# Binder substitutions at a mixed hydrophobic and polar site on an rRNA methyltransferase

The site on ribosomal RNA small subunit methyltransferase E, from the Parcubacteria group, poses a problem of mixed chemistry. Greasy helical side chains lie beside charged residues and exposed loop backbone, so a binder must cover nonpolar surface without stranding polar groups. All structures and binding outcomes below came from prediction rather than experiment.

Target sequence: MHRFFIEENIGESSKFKLPEDILRQIKNILKIKRGEKITIFDATGFDFISEYSGEDYVSIVEKLPNRREPERHIFLFQSILKKDKMEWIFQKGTEAGVYEFVPVLSSRSVKKDFNLLRAQKIIKEAAEQSGRGRIPGIREIMDFGEALEFVQKERVTGIIADPNSKKQLLEAMREPKIGIFIGPEGGFTEKEIAEAKECGFKAYSLGRLNLRSESAALVASWLMAQ

Starting 87-residue minibinder: HEELSPEEQFYALLRELAEVMDAADEEMMRALRRYRRNGGGGDEEAYQRFTADLARILENADDRADRILRELRELGNDDDVFFFFNI

Backbone model:
């Protein structure tokens, strides 16, 4: 079933007039016929199962909670990587159930920026294609200290990836808000790990070797969403 | 195969990309179920193999997606890939 993101609130009405760009996709590109079902969503965590009228509207058949939305909010604190790896993380992290991306400028970061507008578009498209009922957020870049303060202020349970930890990430407690800190290509410094632990973070392992930063980010996010 | 317009090709590629991602998710779920069935925690070597399997599945999905992303760029302009996801 085709899914379309609606930038405005769909509301409670039994009919919804489709935006022109979506109507063109339905009629001219996808060639969806009168009476066929589509899903529309407005990023509130609900899916609106709808029936195409053959004209410029759909009839809302059912409003359902999106079952692909994880119950817990996963904040991915990702140290900035090279452009293609960051874009892969935004795309796959959205599919894996990330609630919000927080780019971090870490001590060993080689790359120091990325294109926020492009990231937002990647995230939106990935949410539509993966069947999410929400569009993940993305924050402006934080340094490591700012990210630690954000975790405390927002009452997020902090987890930091540390290959030297004997605790397996799969066994971590599934708290309602989880912040997963993933280092850059060179990893976090011992000072950064120590600072996180002083703020109450728990260090977990995904295994001792062989995971690239982008793989660790996606594996961790996916595991914590299960 | 019928001849597809560039716009129809674009949406066909987006659907193919979504299928690659769904297949990877299903494979990762099977890997998790196998790991849990075998007792799960405690065996560090089994855990490391499991997380490496997840990473490998994601890397294979990324490799399969690279062709699709290149074709999407060829249908439009190379820096507009995310724009094509909106059309």

Each step modified the incumbent, the best design up to that point.

## Helix 1 and the C-terminal loop

Swapping in L17F+L32A+Y35F gave a much weaker predicted binder, with no reliable pose. Binder L32 had rested against target L170, W222 and Q226, and Y35 against L170, whereas L17 only grazed target Q91. Shortening L32 plausibly uncovered this patch, although its effect was not isolated.

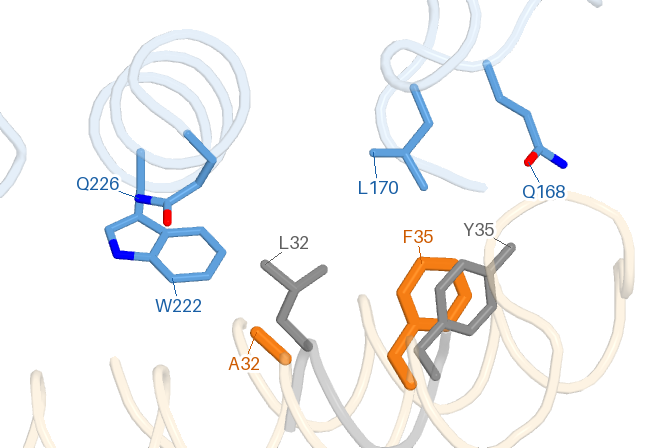
L32A+Y35F near target Q168, L170, W222 and Q226, with old side chains gray, new ones orange and target residues blue. Here and below, any dashes link polar atoms that lie close in one sampled model; the description keeps to bonds found in a majority of the models.

With Y11F+E44Q, predicted affinity fell and the placement became uncertain. Binder Y11 had leaned on target L30, and E44 lay at the fringe of target Q168, G207 and R208. Those contacts did not explain the cost of two conservative substitutions.

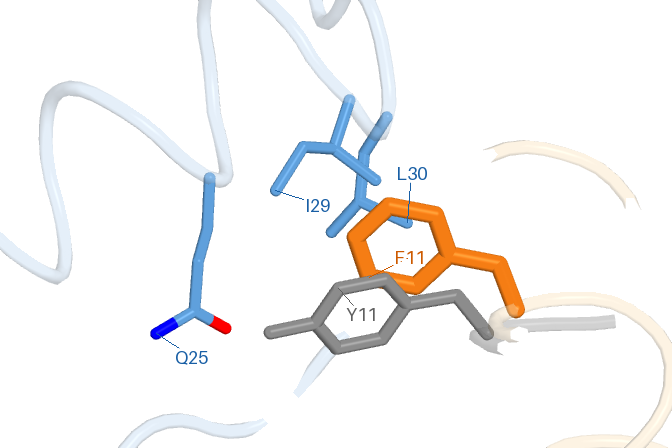
Y11F laid onto the earlier pose, near target Q25, I29 and L30.

Y11T+G76M+F84Y was predicted to bind more strongly and became the incumbent. Binder T11 gave up the contact with target L30, and position 76 remained without a partner. In the loop, Y84 packed against and hydrogen-bonded to target Q129, where phenylalanine had made no lasting contact. Binder D80 also gained a salt bridge to target R24 and contact with I29. The gain may have come from this better-engaged loop.

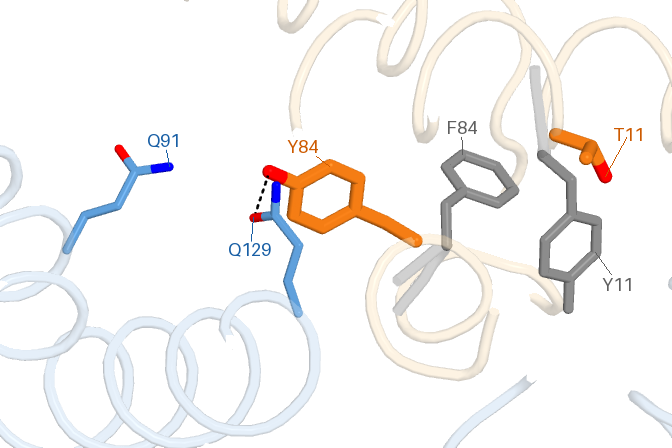
Y11T+F84Y near target Q91 and Q129, with the old binder laid onto the new pose.

## Contacts along both helices

Introducing L32N+Q48Y+T51H weakened predicted binding greatly and left no dependable pose. Besides making L32 polar, it enlarged two helix 2 residues facing a target loop: Q48 had touched G207 and L209, and T51 had hydrogen-bonded to the L206 backbone. Rings may fit poorly so close to the main chain.

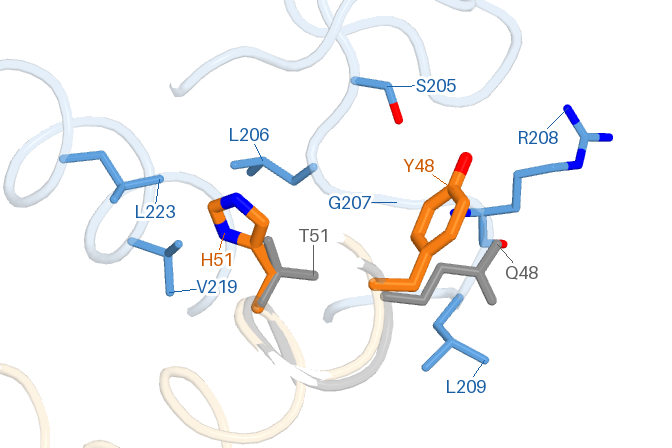
Q48Y+T51H laid onto the earlier pose, near target S205 to L209, V219 and L223.

Under L58N+E59A+F83I, predicted affinity dropped sharply, and the complex could not be placed with confidence. Binder L58 had covered target L218, E59 had paired with R212, and F83 had rested on I29. Losing hydrophobic packing or the salt bridge could each have contributed.

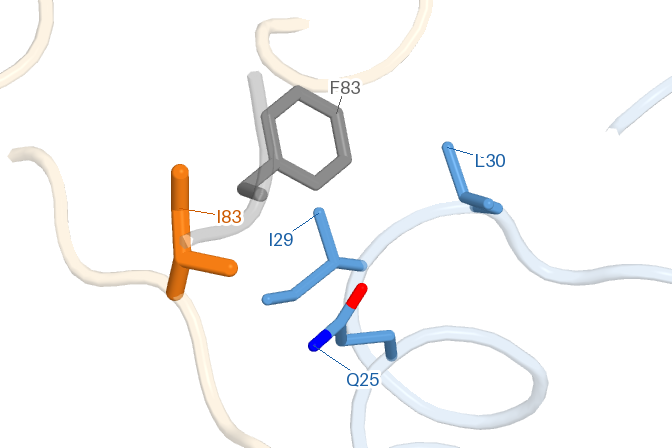
F83I laid onto the earlier pose, near target Q25, I29 and L30.

The D25Y+Y47R+F85L variant bound far more weakly in the prediction, again without a settled pose. Binder D25 had hydrogen-bonded to target W222, and F85 had lain against E125 and Q129. Binder Y47 had packed among target Q168, S205, L206 and G207 while hydrogen-bonding to the L169 and S205 backbone, a dual role that flexible, charged arginine would probably fill poorly.

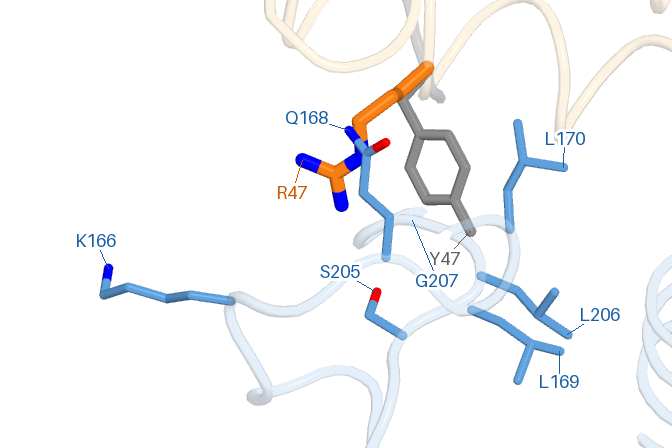
Y47R laid onto the earlier pose, near target K166, Q168 to L170 and S205 to G207.

Swapping in E7Q+Y35K produced a much weaker predicted binder of uncertain placement. Binder E7 had formed a salt bridge with target K31, which neutral glutamine cannot. Binder Y35 had hydrogen-bonded to target Q168 and covered L170, so lysine introduced charge at a nonpolar contact.

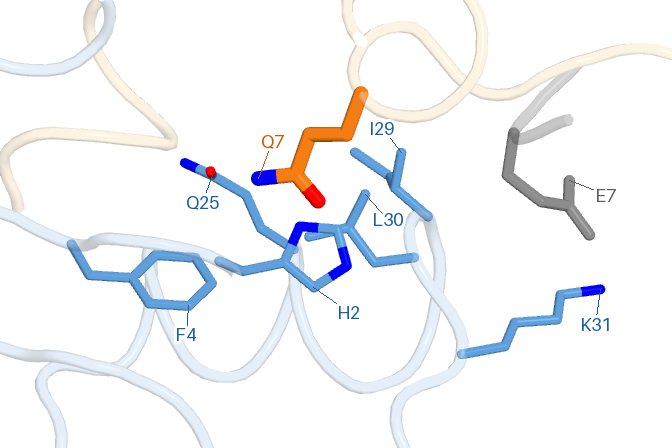
E7Q laid onto the earlier pose, near target H2, F4, Q25 and I29 to K31.

## Around target E95, E125 and Q129

With L17T+D43Q+N86M, predicted affinity held steady, and the incumbent was retained. Binder M86 packed against target I122 and E125, where asparagine had been peripheral, and position 43 still only brushed Q168. However, T17 lost leucine's contact with target Q129, and the salt bridge from binder D80 to R24 disappeared. Gains and losses may have cancelled.

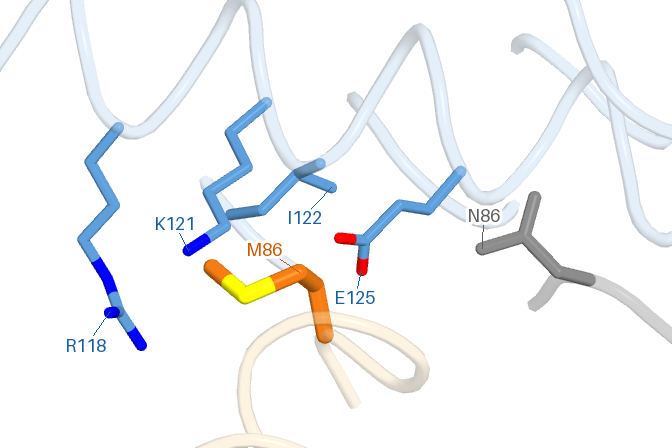
N86M near target R118, K121, I122 and E125, with the old binder laid onto the new pose.

L17D+M21I+F82P was predicted to bind far more strongly and was carried forward. Binder D17 hydrogen-bonded to target Q129, against which leucine had merely packed. Binder I21 kept methionine's contact with target E95 and added Q129 and S130, while P82 shed only marginal contacts. Elsewhere, binder T11 reached target H2, and L14 and N86 formed backbone hydrogen bonds with Q129 and R118, respectively. Better complementarity around Q129 was a plausible cause, though no substitution was tested alone.

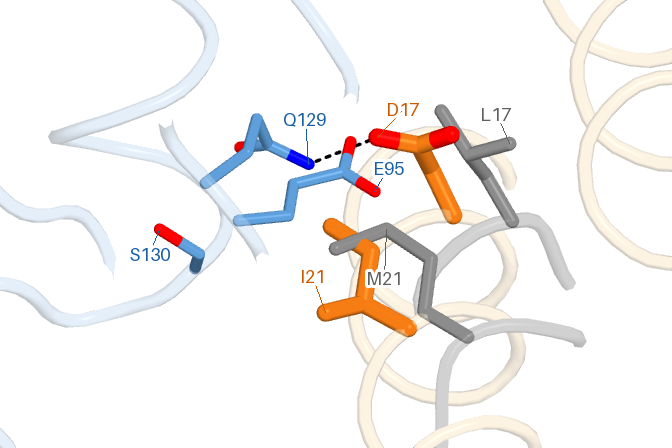
M21I+L17D near target E95, Q129 and S130.

## The rim and the helix 2 face

Introducing E44D+A52Q left predicted binding about the same, and the variant was not adopted. The shorter D44 lost glutamate's packing and hydrogen bond to the target R208 backbone, and binder N86 lost its bond to R118. Position 52 still only skimmed target L211. These bonds therefore appeared dispensable.

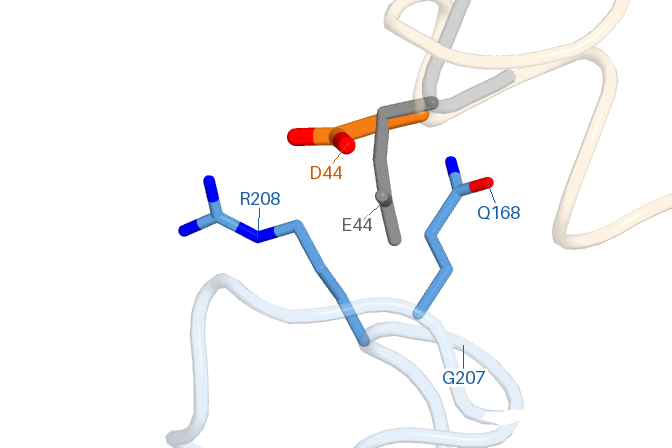
E44D near target Q168, G207 and R208.

With E7Y+F83K+I87Q, predicted affinity fell steeply. None of the new binder residues held a target contact. E7 had touched target L30 and paired with K31, F83 had packed on K121, and I87 had been marginal. Lysine at 83 may also have been repelled by K121. New interactions elsewhere, including a salt bridge from binder D62 to target K92, did not compensate.

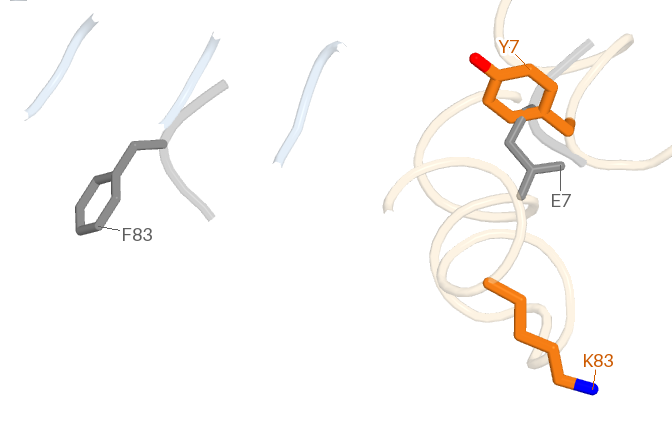
E7Y+F83K, with the old binder laid onto the new pose and no target residue close enough to draw.

M28N+A55V was predicted to match the incumbent, which stayed in place. Binder N28 still lay against target W222, and the larger V55 packed against L211 and S215, which alanine had scarcely reached. Lost contacts from binder F10 to target I29, and from M29 and L32 to Q226, may have offset that packing.

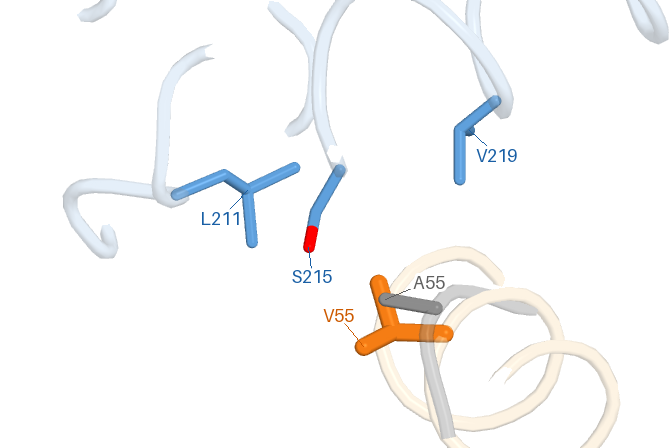
A55V near target L211, S215 and V219.

Swapping in A18H+Y47N+D62W gave a much weaker predicted binder in a shifted pose. Binder H18 gained a hydrogen bond to the target Q129 backbone, but L14 and D17 lost their bonds to that residue. Binder N47 bonded to target Q168 yet lacked tyrosine's bonds to the L169 and S205 backbone. Binder W62 touched target W88 without aspartate's hydrogen bond. The new contacts apparently could not replace the old ones.

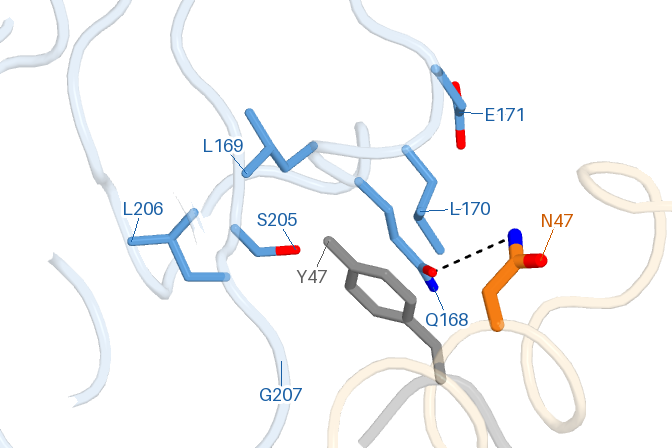
Y47N near target Q168 to E171 and S205 to G207.

## The loop against target K121 and E125

With M29K+F83A, predicted affinity rose, and the variant became the incumbent. Binder K29 stayed against target W222 but lost Q226. Binder A83 kept the contact with target K121 and added a backbone hydrogen bond to E125. Binder Y84 gained a backbone bond to target Q91, and E59 bonded to S215, although D17 now sat near the like-charged E95. A small residue at 83 may have let the loop settle closer.

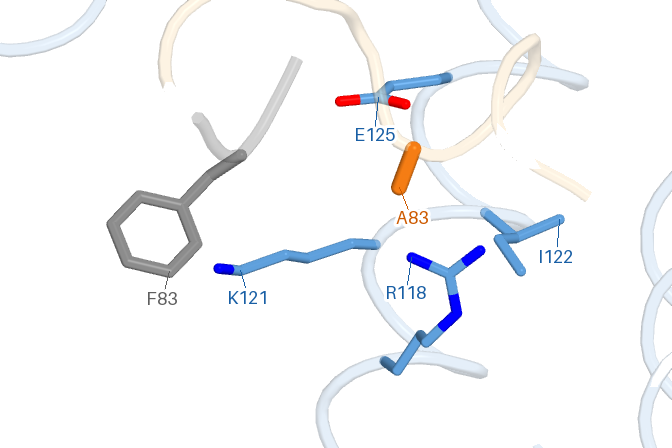
F83A near target R118, K121, I122 and E125, with the old binder laid onto the new pose.

D43T+Y84H+N86W was predicted to bind more weakly and was set aside. Binder H84 kept the backbone bonds to target Q91 and E125 but lost tyrosine's hydrogen bond to E95 and contact with A126, plausibly because it is shorter. Positions 43 and 86 kept their contacts, while binder E59 lost its bond to target S215.

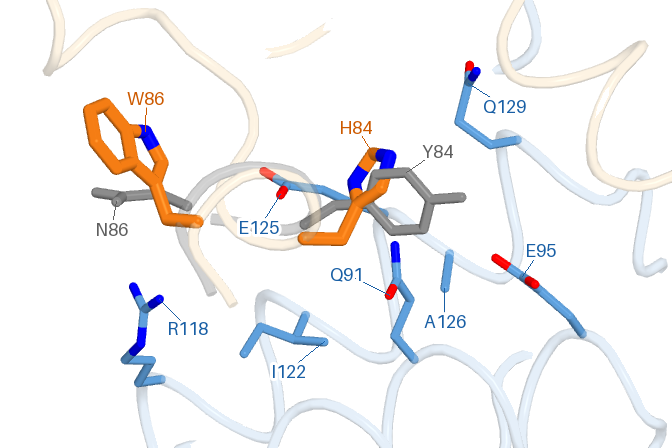
Y84H+N86W near target Q91, E95, R118, I122, E125, A126 and Q129.

## What the predictions favor

The best design carried Y11T+L17D+M21I+M29K+G76M+F82P+F83A+F84Y. It was predicted to bind far more strongly than the starting design, with a confidently modelled interface.

Final sequence: HEELSPEEQFTALLREDAEVIDAADEEMKRALRRYRRNGGGGDEEAYQRFTADLARILENADDRADRILRELRELMNDDDVPAYFNI

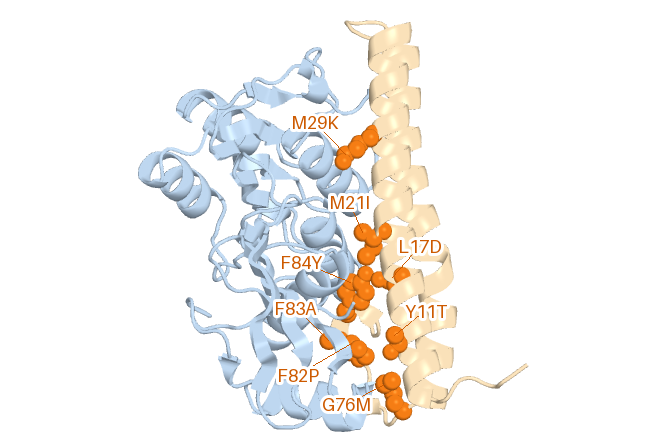
The final complex, with the target pale blue, the binder pale orange and side chains that differ from the start as orange spheres.

Because substitutions came in groups, single-position preferences remain inferences. The predictions favored nonpolar binder residues L32, F50, L54 and L58 over the target surface formed by L170, L218, V219, W222 and L223. They favored binder Y35 beside target Q168 and L170, Y47 and compact T51 against the S205 to G207 loop, and acidic E7 and E59 opposite K31 and R212. Around target E95, E125 and Q129, they favored a hydrogen-bonding D17, a branched I21, a small A83 and tyrosine at 84.

Binder positions 28, 43, 52, 55 and 86 appeared more tolerant. The changes to avoid, on these predictions, are shrinking L32, making L32 or L58 polar, replacing Y35 or Y47, removing the charge at E7 or E59, and putting bulky rings at 48, 51 or 62.